Biochemist: The target is a DUF3783 domain-containing protein from a Thermoplasmatota archaeon, possibly just one domain of it, and the binder is a nanobody, numbered sequentially along its chain.

Target: MNPGILVYGYDKHDADLICESITQTLQKPIFVTSAVDNESETINSLIDQQHQNKFEEKNTKIIMFISIKNEEIQQILKVFPINVKRPIFCGLTKHNISWPFTDLQEHLLEEQSYWEQQKSTN

Starting binder: EVQLVESGGGLVQPGGSLRLSCTASGMTFDNYWMGWYRQAPGNQRELAATINSDGIIVYADSVKGRFTISRDKNTVYLQMNSLKPEDTAVYYCHLVVFTATGLIIEYWGQGTQVTVSS

The predicted pose of the binder on its target:
């Protein structure tokens, strides 16, 4: 599987800045897919489909890393564009590849909320 | 509260040794990378060494053969031997956790100063 990203919730300008940063960091081409207007499709289908990507501003922002090594992900996070709102970052897993994007979005938001609550003390 | 607690920095002569430690409170070591980034004055933060939950290790070329990273439960250690003035930096513990749902969570320590000076 070729390295790539799923980008969701950014307008085209910001999506382009993100893709440029990641491409520059990896120094190799990556594919880009977007779930806009295809949110009911599975992650596997979004990776394999040759749909035309749409980029629209949404309240929830998600970037999924696909076939990118974890050490490379660490560098991408370090140099992520400072003027772009930071997304929920995730990776492709054996389990989430079969989920509809709407299910991925729900699980990520719930888990992110859980971790934010764990930062609080009474 | 998830926190990284660093220790072990200090002032040493060139050729000396230091051992850094970092403990992650409340964390499990199921799928993660944990290690050290360093930042010298006027420079960007750069990788020194990192180890994952499977024991795979990555070193920066500048420290290979002199630094050794290891782990024990929720603590990682960086043994720094044959220290050079160029190793002078603030060393930050860094943790990236990859959850079962695919979520990626990043934590940074407060940093510990290492100074190598004659």
């Amino acid at each position: 599987m070729n390295p790539g990203i799923l980008v969701y919730g950014y307008d085209k300008h910001d999506a382009d800045l993100i893709c440029e940063s990641i491409t520059q960091t990896l120094q190799k081409p990556i594919f880009v897919t977007s779930a806009v207007d295809n949110e009911s499709e599975t992650i596997n289908s979004l990776i394999d489909q040759q749909h035309q990507n749409k980029f629209e501003e949404k309240n929830t922002k998600i970037i999924m890393f696909i076939s990118i090594k974890n050490e490379e992900i660490q560098q991408i996070l370090k140099v992520f564009p400072i003027n772009v709102k930071r997304p929920i970052f995730c990776g492709l897993t054996k389990h989430n590849i079969s989920w509809p994007f709407t299910d991925l979005q729900e699980h990520l938001l719930e888990e992110q909320s859980y971790w934010e609550q764990q930062k609080s003390t009474n | 509260e998830v926190q990284l607690v660093e220790s072990g920095g200090g002032l040493v002569q060139p050729g000396g040794s230091l051992r850094l430690s970092c403990t992650a409170s409340g964390m499990t070591f199921d799928n993660y990378w944990m290690g050290w980034y360093r930042q010298a004055p006027g420079n960007q933060r750069e990788l020194a060494a990192t180890i994952n939950s499977d024991g795979i290790i990555v070193y920066a070329d500048s420290v290979k053969g002199r630094f050794t990273i290891s782990r024990d439960k929720n603590t990682v250690y960086l043994q720094m031997n044959s220290l050079k003035p160029e190793d002078t930096a603030v060393y930050y513990c860094h943790l990236v956790v990859f959850t079962a749902t695919g979520l990626i969570i990043e934590y940074w320590g407060q940093g510990t100063q290492v100074t190598v000076s004659s």

What does the site look like?

Structural biologist: The target presents a strand, I88 to G91, and helical stretches around N70 to K78 and L108 to Q118. The binder reaches them mainly through CDR3. Every structure and binding effect here is a computational prediction, with nothing measured.

Biochemist: The first candidate carries F98L, G102P and I105T, all in CDR3. Do they weaken or strengthen the predicted association?

Structural biologist: They are predicted to weaken it greatly, and no reliable pose emerges. In the parent, the best design so far, F98 rests against target N70 and I73, I105 against W115, and G102 forms a backbone hydrogen bond with G91. Proline lacks an amide hydrogen and restricts the backbone, so it is a plausible culprit, though not isolated.

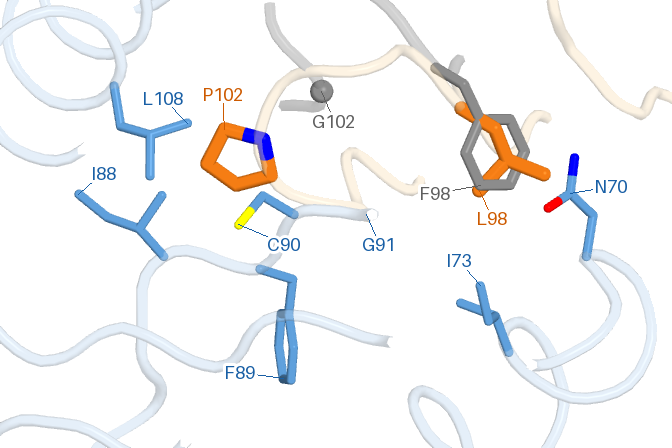
G102P and F98L, laid onto the parent's pose near target N70, I73 and G91, with old side chains gray, new ones orange and target residues blue. Here and below, any dashes link polar atoms that lie close in one sampled model; the discussion ignores those that don't recur across predictions.

Biochemist: Would V96L alone, in CDR3, be expected to raise or lower binding?

Structural biologist: Lower it, according to the prediction. Valine grazes target Q74, while the longer leucine grazes N70 instead. Such faint contacts don't explain the loss.

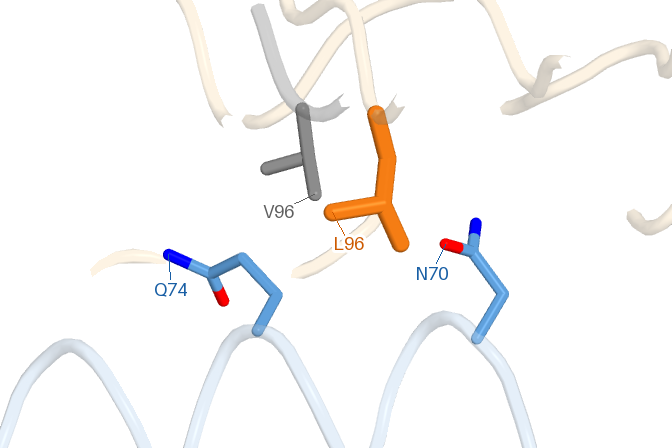
V96L beside target N70 and Q74.

Biochemist: How would W33I in CDR1, N52S in CDR2 and L103Y in CDR3 change engagement?

Structural biologist: They strengthen predicted engagement, and this becomes the parent. Y103 keeps leucine's contacts with target L108 and E111 and adds I88, Q112 and W115, suggesting that a broad ring fills the space between strand and helix better. I33 retains N70 and Q74 and adds E71, which S52 now brushes and binder I56 also meets. The credit belongs to the set.

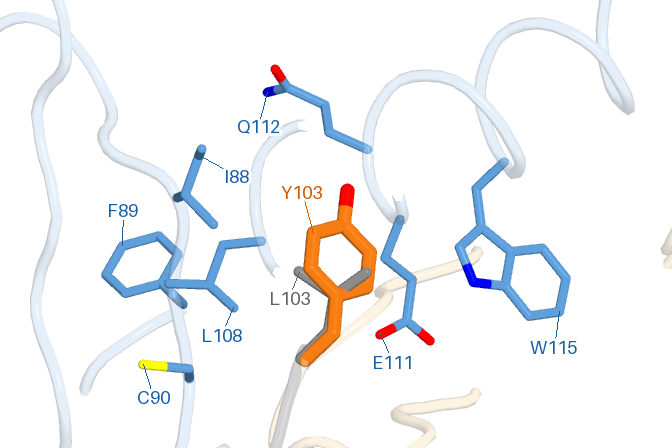
L103Y among target I88, L108, E111, Q112 and W115.

Biochemist: Is the CDR3 combination G102A, Y103F and Y107K neutral?

Structural biologist: No, it's predicted to be highly detrimental. A102 keeps the backbone bond to target G91, but F103 loses L108, and K107 gives up tyrosine's light touch on W115 and K119. Hydrogen bonds from binder T99 to E111 and T101 to N96 also disappear, perhaps because the added methyl at 102 nudges the loop.

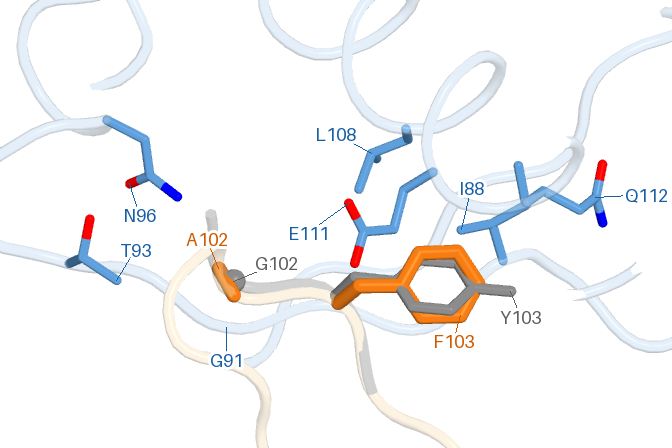
Y103F and G102A near target I88, G91, N96 and L108.

Biochemist: Do F98L, Y103W and Y107D weaken or strengthen the modelled association?

Structural biologist: They weaken it sharply in the prediction. L98 leaves target N70 and I73 for G91, and the bulkier W103 loses I88. D107 gains a salt bridge with K119, but that apparently cannot offset the altered packing.

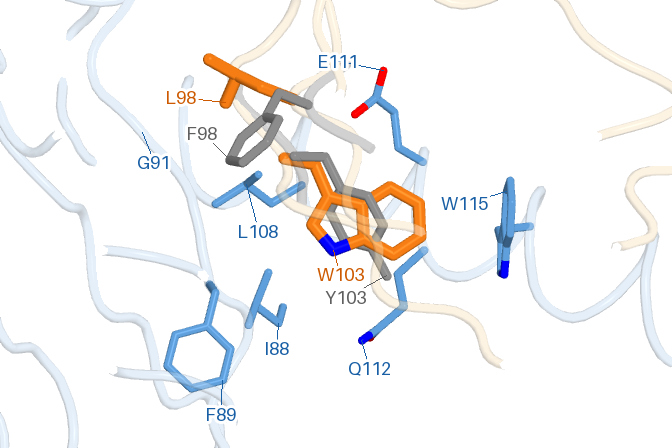
Y103W and F98L near target I88, G91 and W115.

Biochemist: Would T99I, in CDR3, be expected to raise or lower binding?

Structural biologist: Neither; predicted binding is about unchanged, so the parent stays. Threonine's hydrogen bond to target E111 gives way to nonpolar contact between isoleucine and W115. That looks like an even trade.

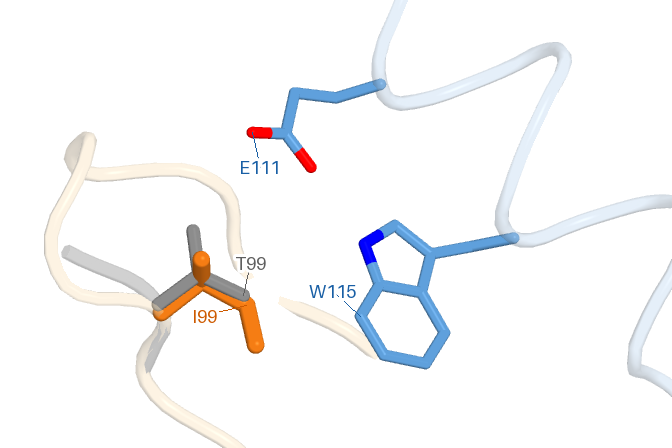
T99I beside target E111 and W115.

Biochemist: How would F98W, T101A and I104K, all in CDR3, change engagement?

Structural biologist: Predicted engagement falls steeply, and the pose shifts. I104 nestles among target F65, I73, F89 and C90 and bonds to the F89 backbone, whereas lysine only skims L77 and F89. A charge is probably unwelcome in that greasy pocket. Meanwhile, A101 lacks the hydroxyl to bond with E111, and W98 trades N70 for C90 and G91.

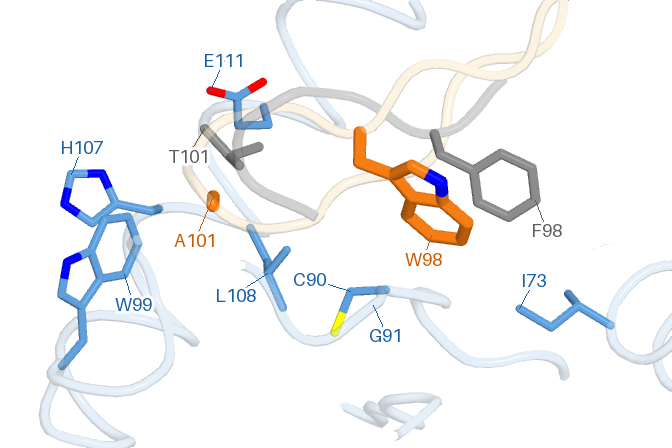
T101A and F98W near target I73, C90, G91 and E111.

Biochemist: Are I33Y, T50S in CDR2 and H94Q in CDR3 neutral together?

Structural biologist: No, the computed loss is large. Y33 adds a hydrogen bond to target E71, and residue 50 stays marginal. But Q94 loses histidine's hydrogen bond and packing with Q74, while binder Y37 lets go of Q74 and V96 of L77. The hold on this helix seems to loosen overall.

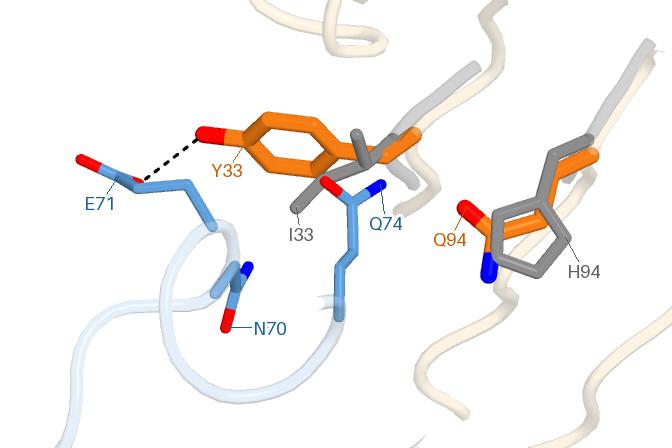
I33Y and H94Q beside target N70, E71 and Q74.

Biochemist: Do I33W, V96L and Y103L weaken or strengthen the computed association?

Structural biologist: They weaken it, by prediction. The restored W33 keeps only target N70, L103 gives up I88 and W115, and L96 moves from L77 to Q74. S52 remains, so it seems insufficient to preserve the earlier gain, although V96L clouds the comparison.

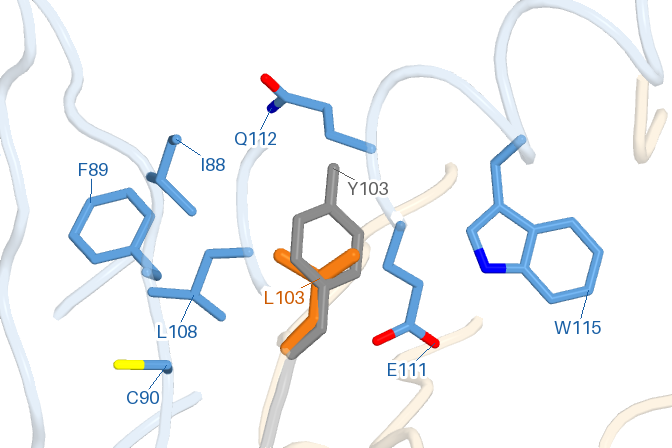
Y103L among target I88, L108, E111, Q112 and W115.

Biochemist: Would M27Y in CDR1, with F98Y and I104D, be expected to raise or lower binding?

Structural biologist: They are predicted to lower it greatly, and the binder finds no dependable pose. The parent's M27 lies against target W115 and F98 against N70 and I73. I suspect D104 most, since burying a carboxylate beside F65 and F89 would be costly, but there are no new contacts to confirm that.

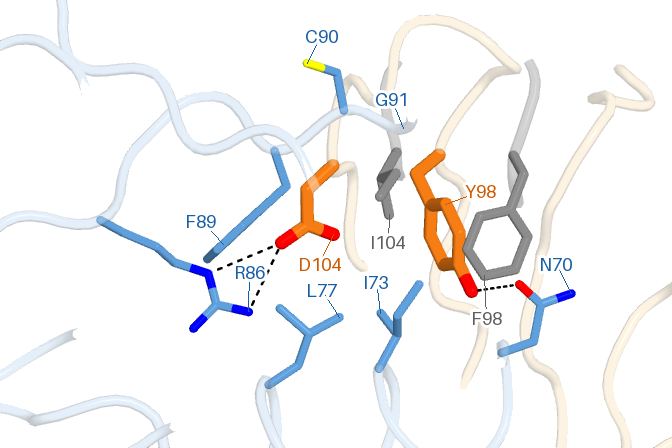
I104D and F98Y near target N70, I73, F89 and C90.

Biochemist: How would M27V, I33S and F98H change engagement?

Structural biologist: They weaken modelled engagement. V27 loses target W115, and the small S33 retains Q74 but drops N70 and E71. H98 preserves the contacts with N70 and I73, so a similarly sized ring can apparently sit there. Reduced contact surface in CDR1 may account for the decline.

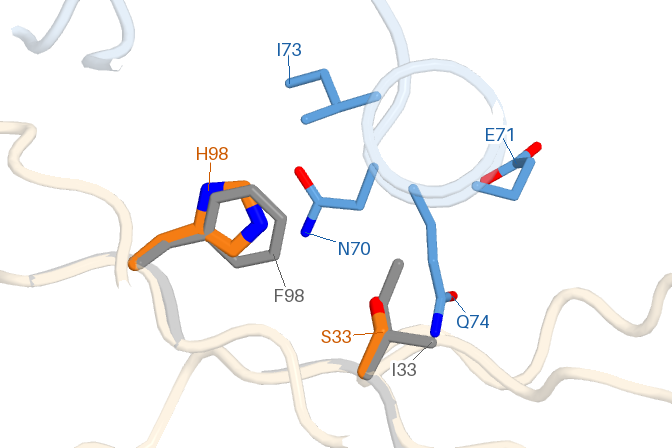
I33S and F98H beside target N70, E71, I73 and Q74.

Biochemist: Is Y107R neutral as far as predicted binding goes?

Structural biologist: No, it's predicted to be beneficial, and it joins the parent. Tyrosine only brushes target W115 and K119, while arginine forms a salt bridge with E116 and a hydrogen bond to the W115 backbone. Those seem to outweigh binder Y37 and H94 losing Q74. Lysine found no steady partner in its earlier combination, so arginine's reach and guanidinium group may matter beyond charge.

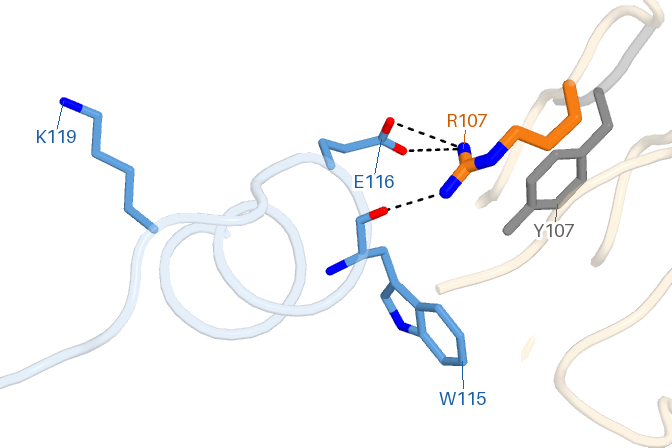
Y107R beside target W115, E116 and K119.

Biochemist: Do I33P, S52T and F98D weaken or strengthen the predicted association?

Structural biologist: They are expected to weaken it considerably. P33 keeps isoleucine's partners, and T52 sits closer against target E71. D98, however, loses N70 and I73 and finds nothing in return, and binder N31 loses its hydrogen bond to N70. A short, charged side chain is probably a poor substitute for the ring.

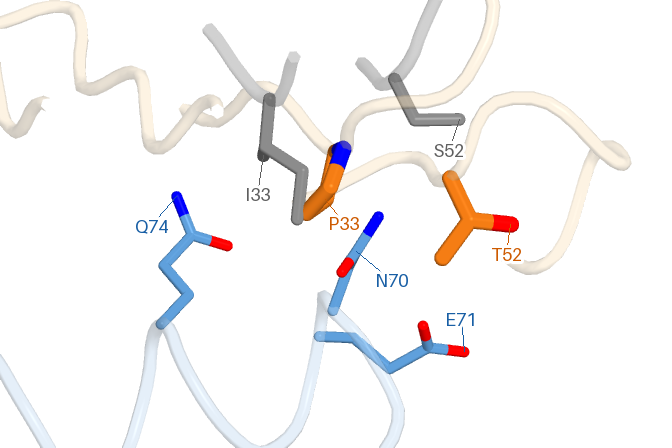
I33P and S52T beside target N70, E71 and Q74.

Biochemist: Would I33P with S52L and I56L, both in CDR2, be expected to raise or lower binding?

Structural biologist: Lower it a great deal, the prediction says. This time P33 loses target N70 and E71 and just grazes Q74. L52 makes only glancing contacts, L56 leaves E71, and the hydrogen bonds from binder N31 to N70 and R107 to W115 vanish. With F98 intact, this suggests CDR1 and CDR2 matter in their own right.

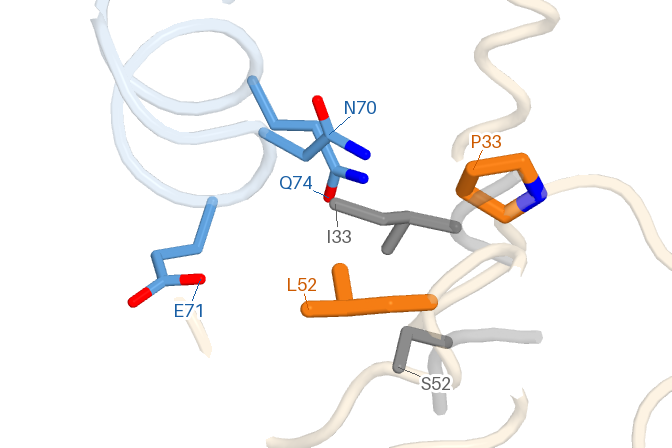
I33P and S52L beside target N70, E71 and Q74.

Biochemist: How would F98T, T101H and Y103H change engagement?

Structural biologist: They greatly weaken predicted engagement. T98 abandons target N70 and I73 and merely skims T93. H101 still bonds to E111, and H103 adds hydrogen bonds to E111 and Q112 while losing W115 and tyrosine's bond to E116. The new polar contacts don't appear to repay the lost aromatic packing.

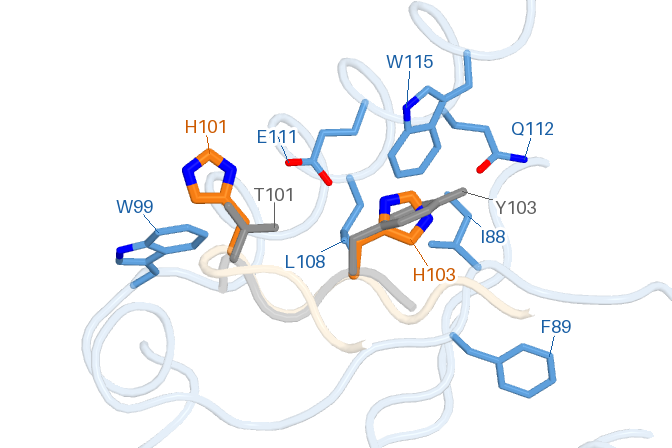
Y103H and T101H near target W99, E111, Q112 and W115.

Biochemist: Are V96L, I105H and R107Y neutral together?

Structural biologist: No, they're computed to be beneficial, and all are kept. L96 touches target Q74 as well as L77, and H105 takes over isoleucine's contact with W115. Y107 surrenders arginine's bonds and lies against K119, while binder E1 and V2 gain hydrogen bonds to S120 and Q118. V96L and the return to tyrosine each look unfavorable in earlier single comparisons, so the gain may come from H105 or from the combination.

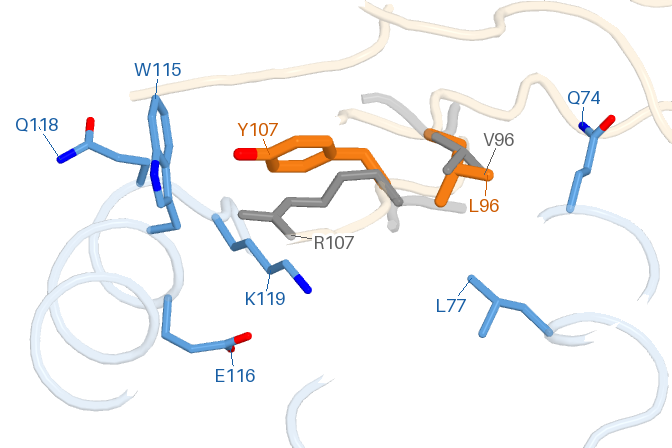
R107Y and V96L near target Q74, L77, E116 and K119.

Biochemist: Which design is best overall?

Structural biologist: That last candidate, carrying W33I, N52S, V96L, L103Y and I105H. It is predicted to bind far better than the start, with a confidently modelled interface.

Final binder: EVQLVESGGGLVQPGGSLRLSCTASGMTFDNYIMGWYRQAPGNQRELAATISSDGIIVYADSVKGRFTISRDKNTVYLQMNSLKPEDTAVYYCHLLVFTATGYIHEYWGQGTQVTVSS

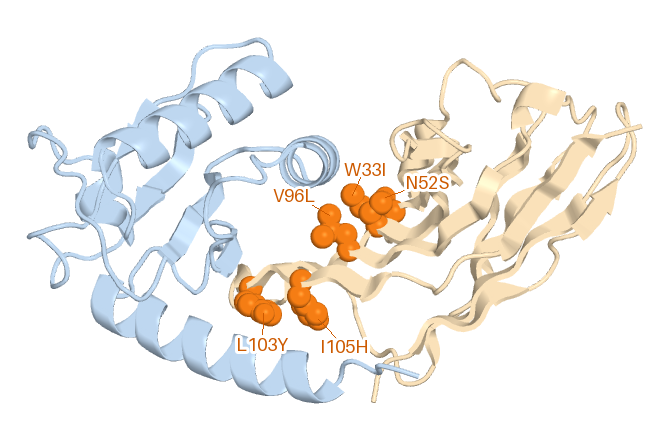
The final complex, with the target pale blue, the binder pale orange and side chains that differ from the start as orange spheres.

Biochemist: So what does this target want from a binder?

Structural biologist: The predictions favor a CDR3 whose backbone pairs with the target's strand, G102 to G91 and I104 to F89. They favor hydrophobic isoleucine at 104 in the F65 and I73 pocket, phenylalanine at 98 against N70 and I73, and tyrosine at 103 between I88 and W115. Around that core, binder I33 covers N70, E71 and Q74, T101 offers a hydroxyl to E111, and E106 pairs with R86.

Position 99 tolerates threonine or isoleucine. Choices at 96 and 107 seem to depend on context, with leucine and tyrosine favored alongside H105.

The predictions disfavor charge at 104, small or acidic residues at 98, replacing G102, and proline at 33, though these all come from combined mutations. An extra hydrogen bond or salt bridge appears to be poor compensation when the core packing is lost.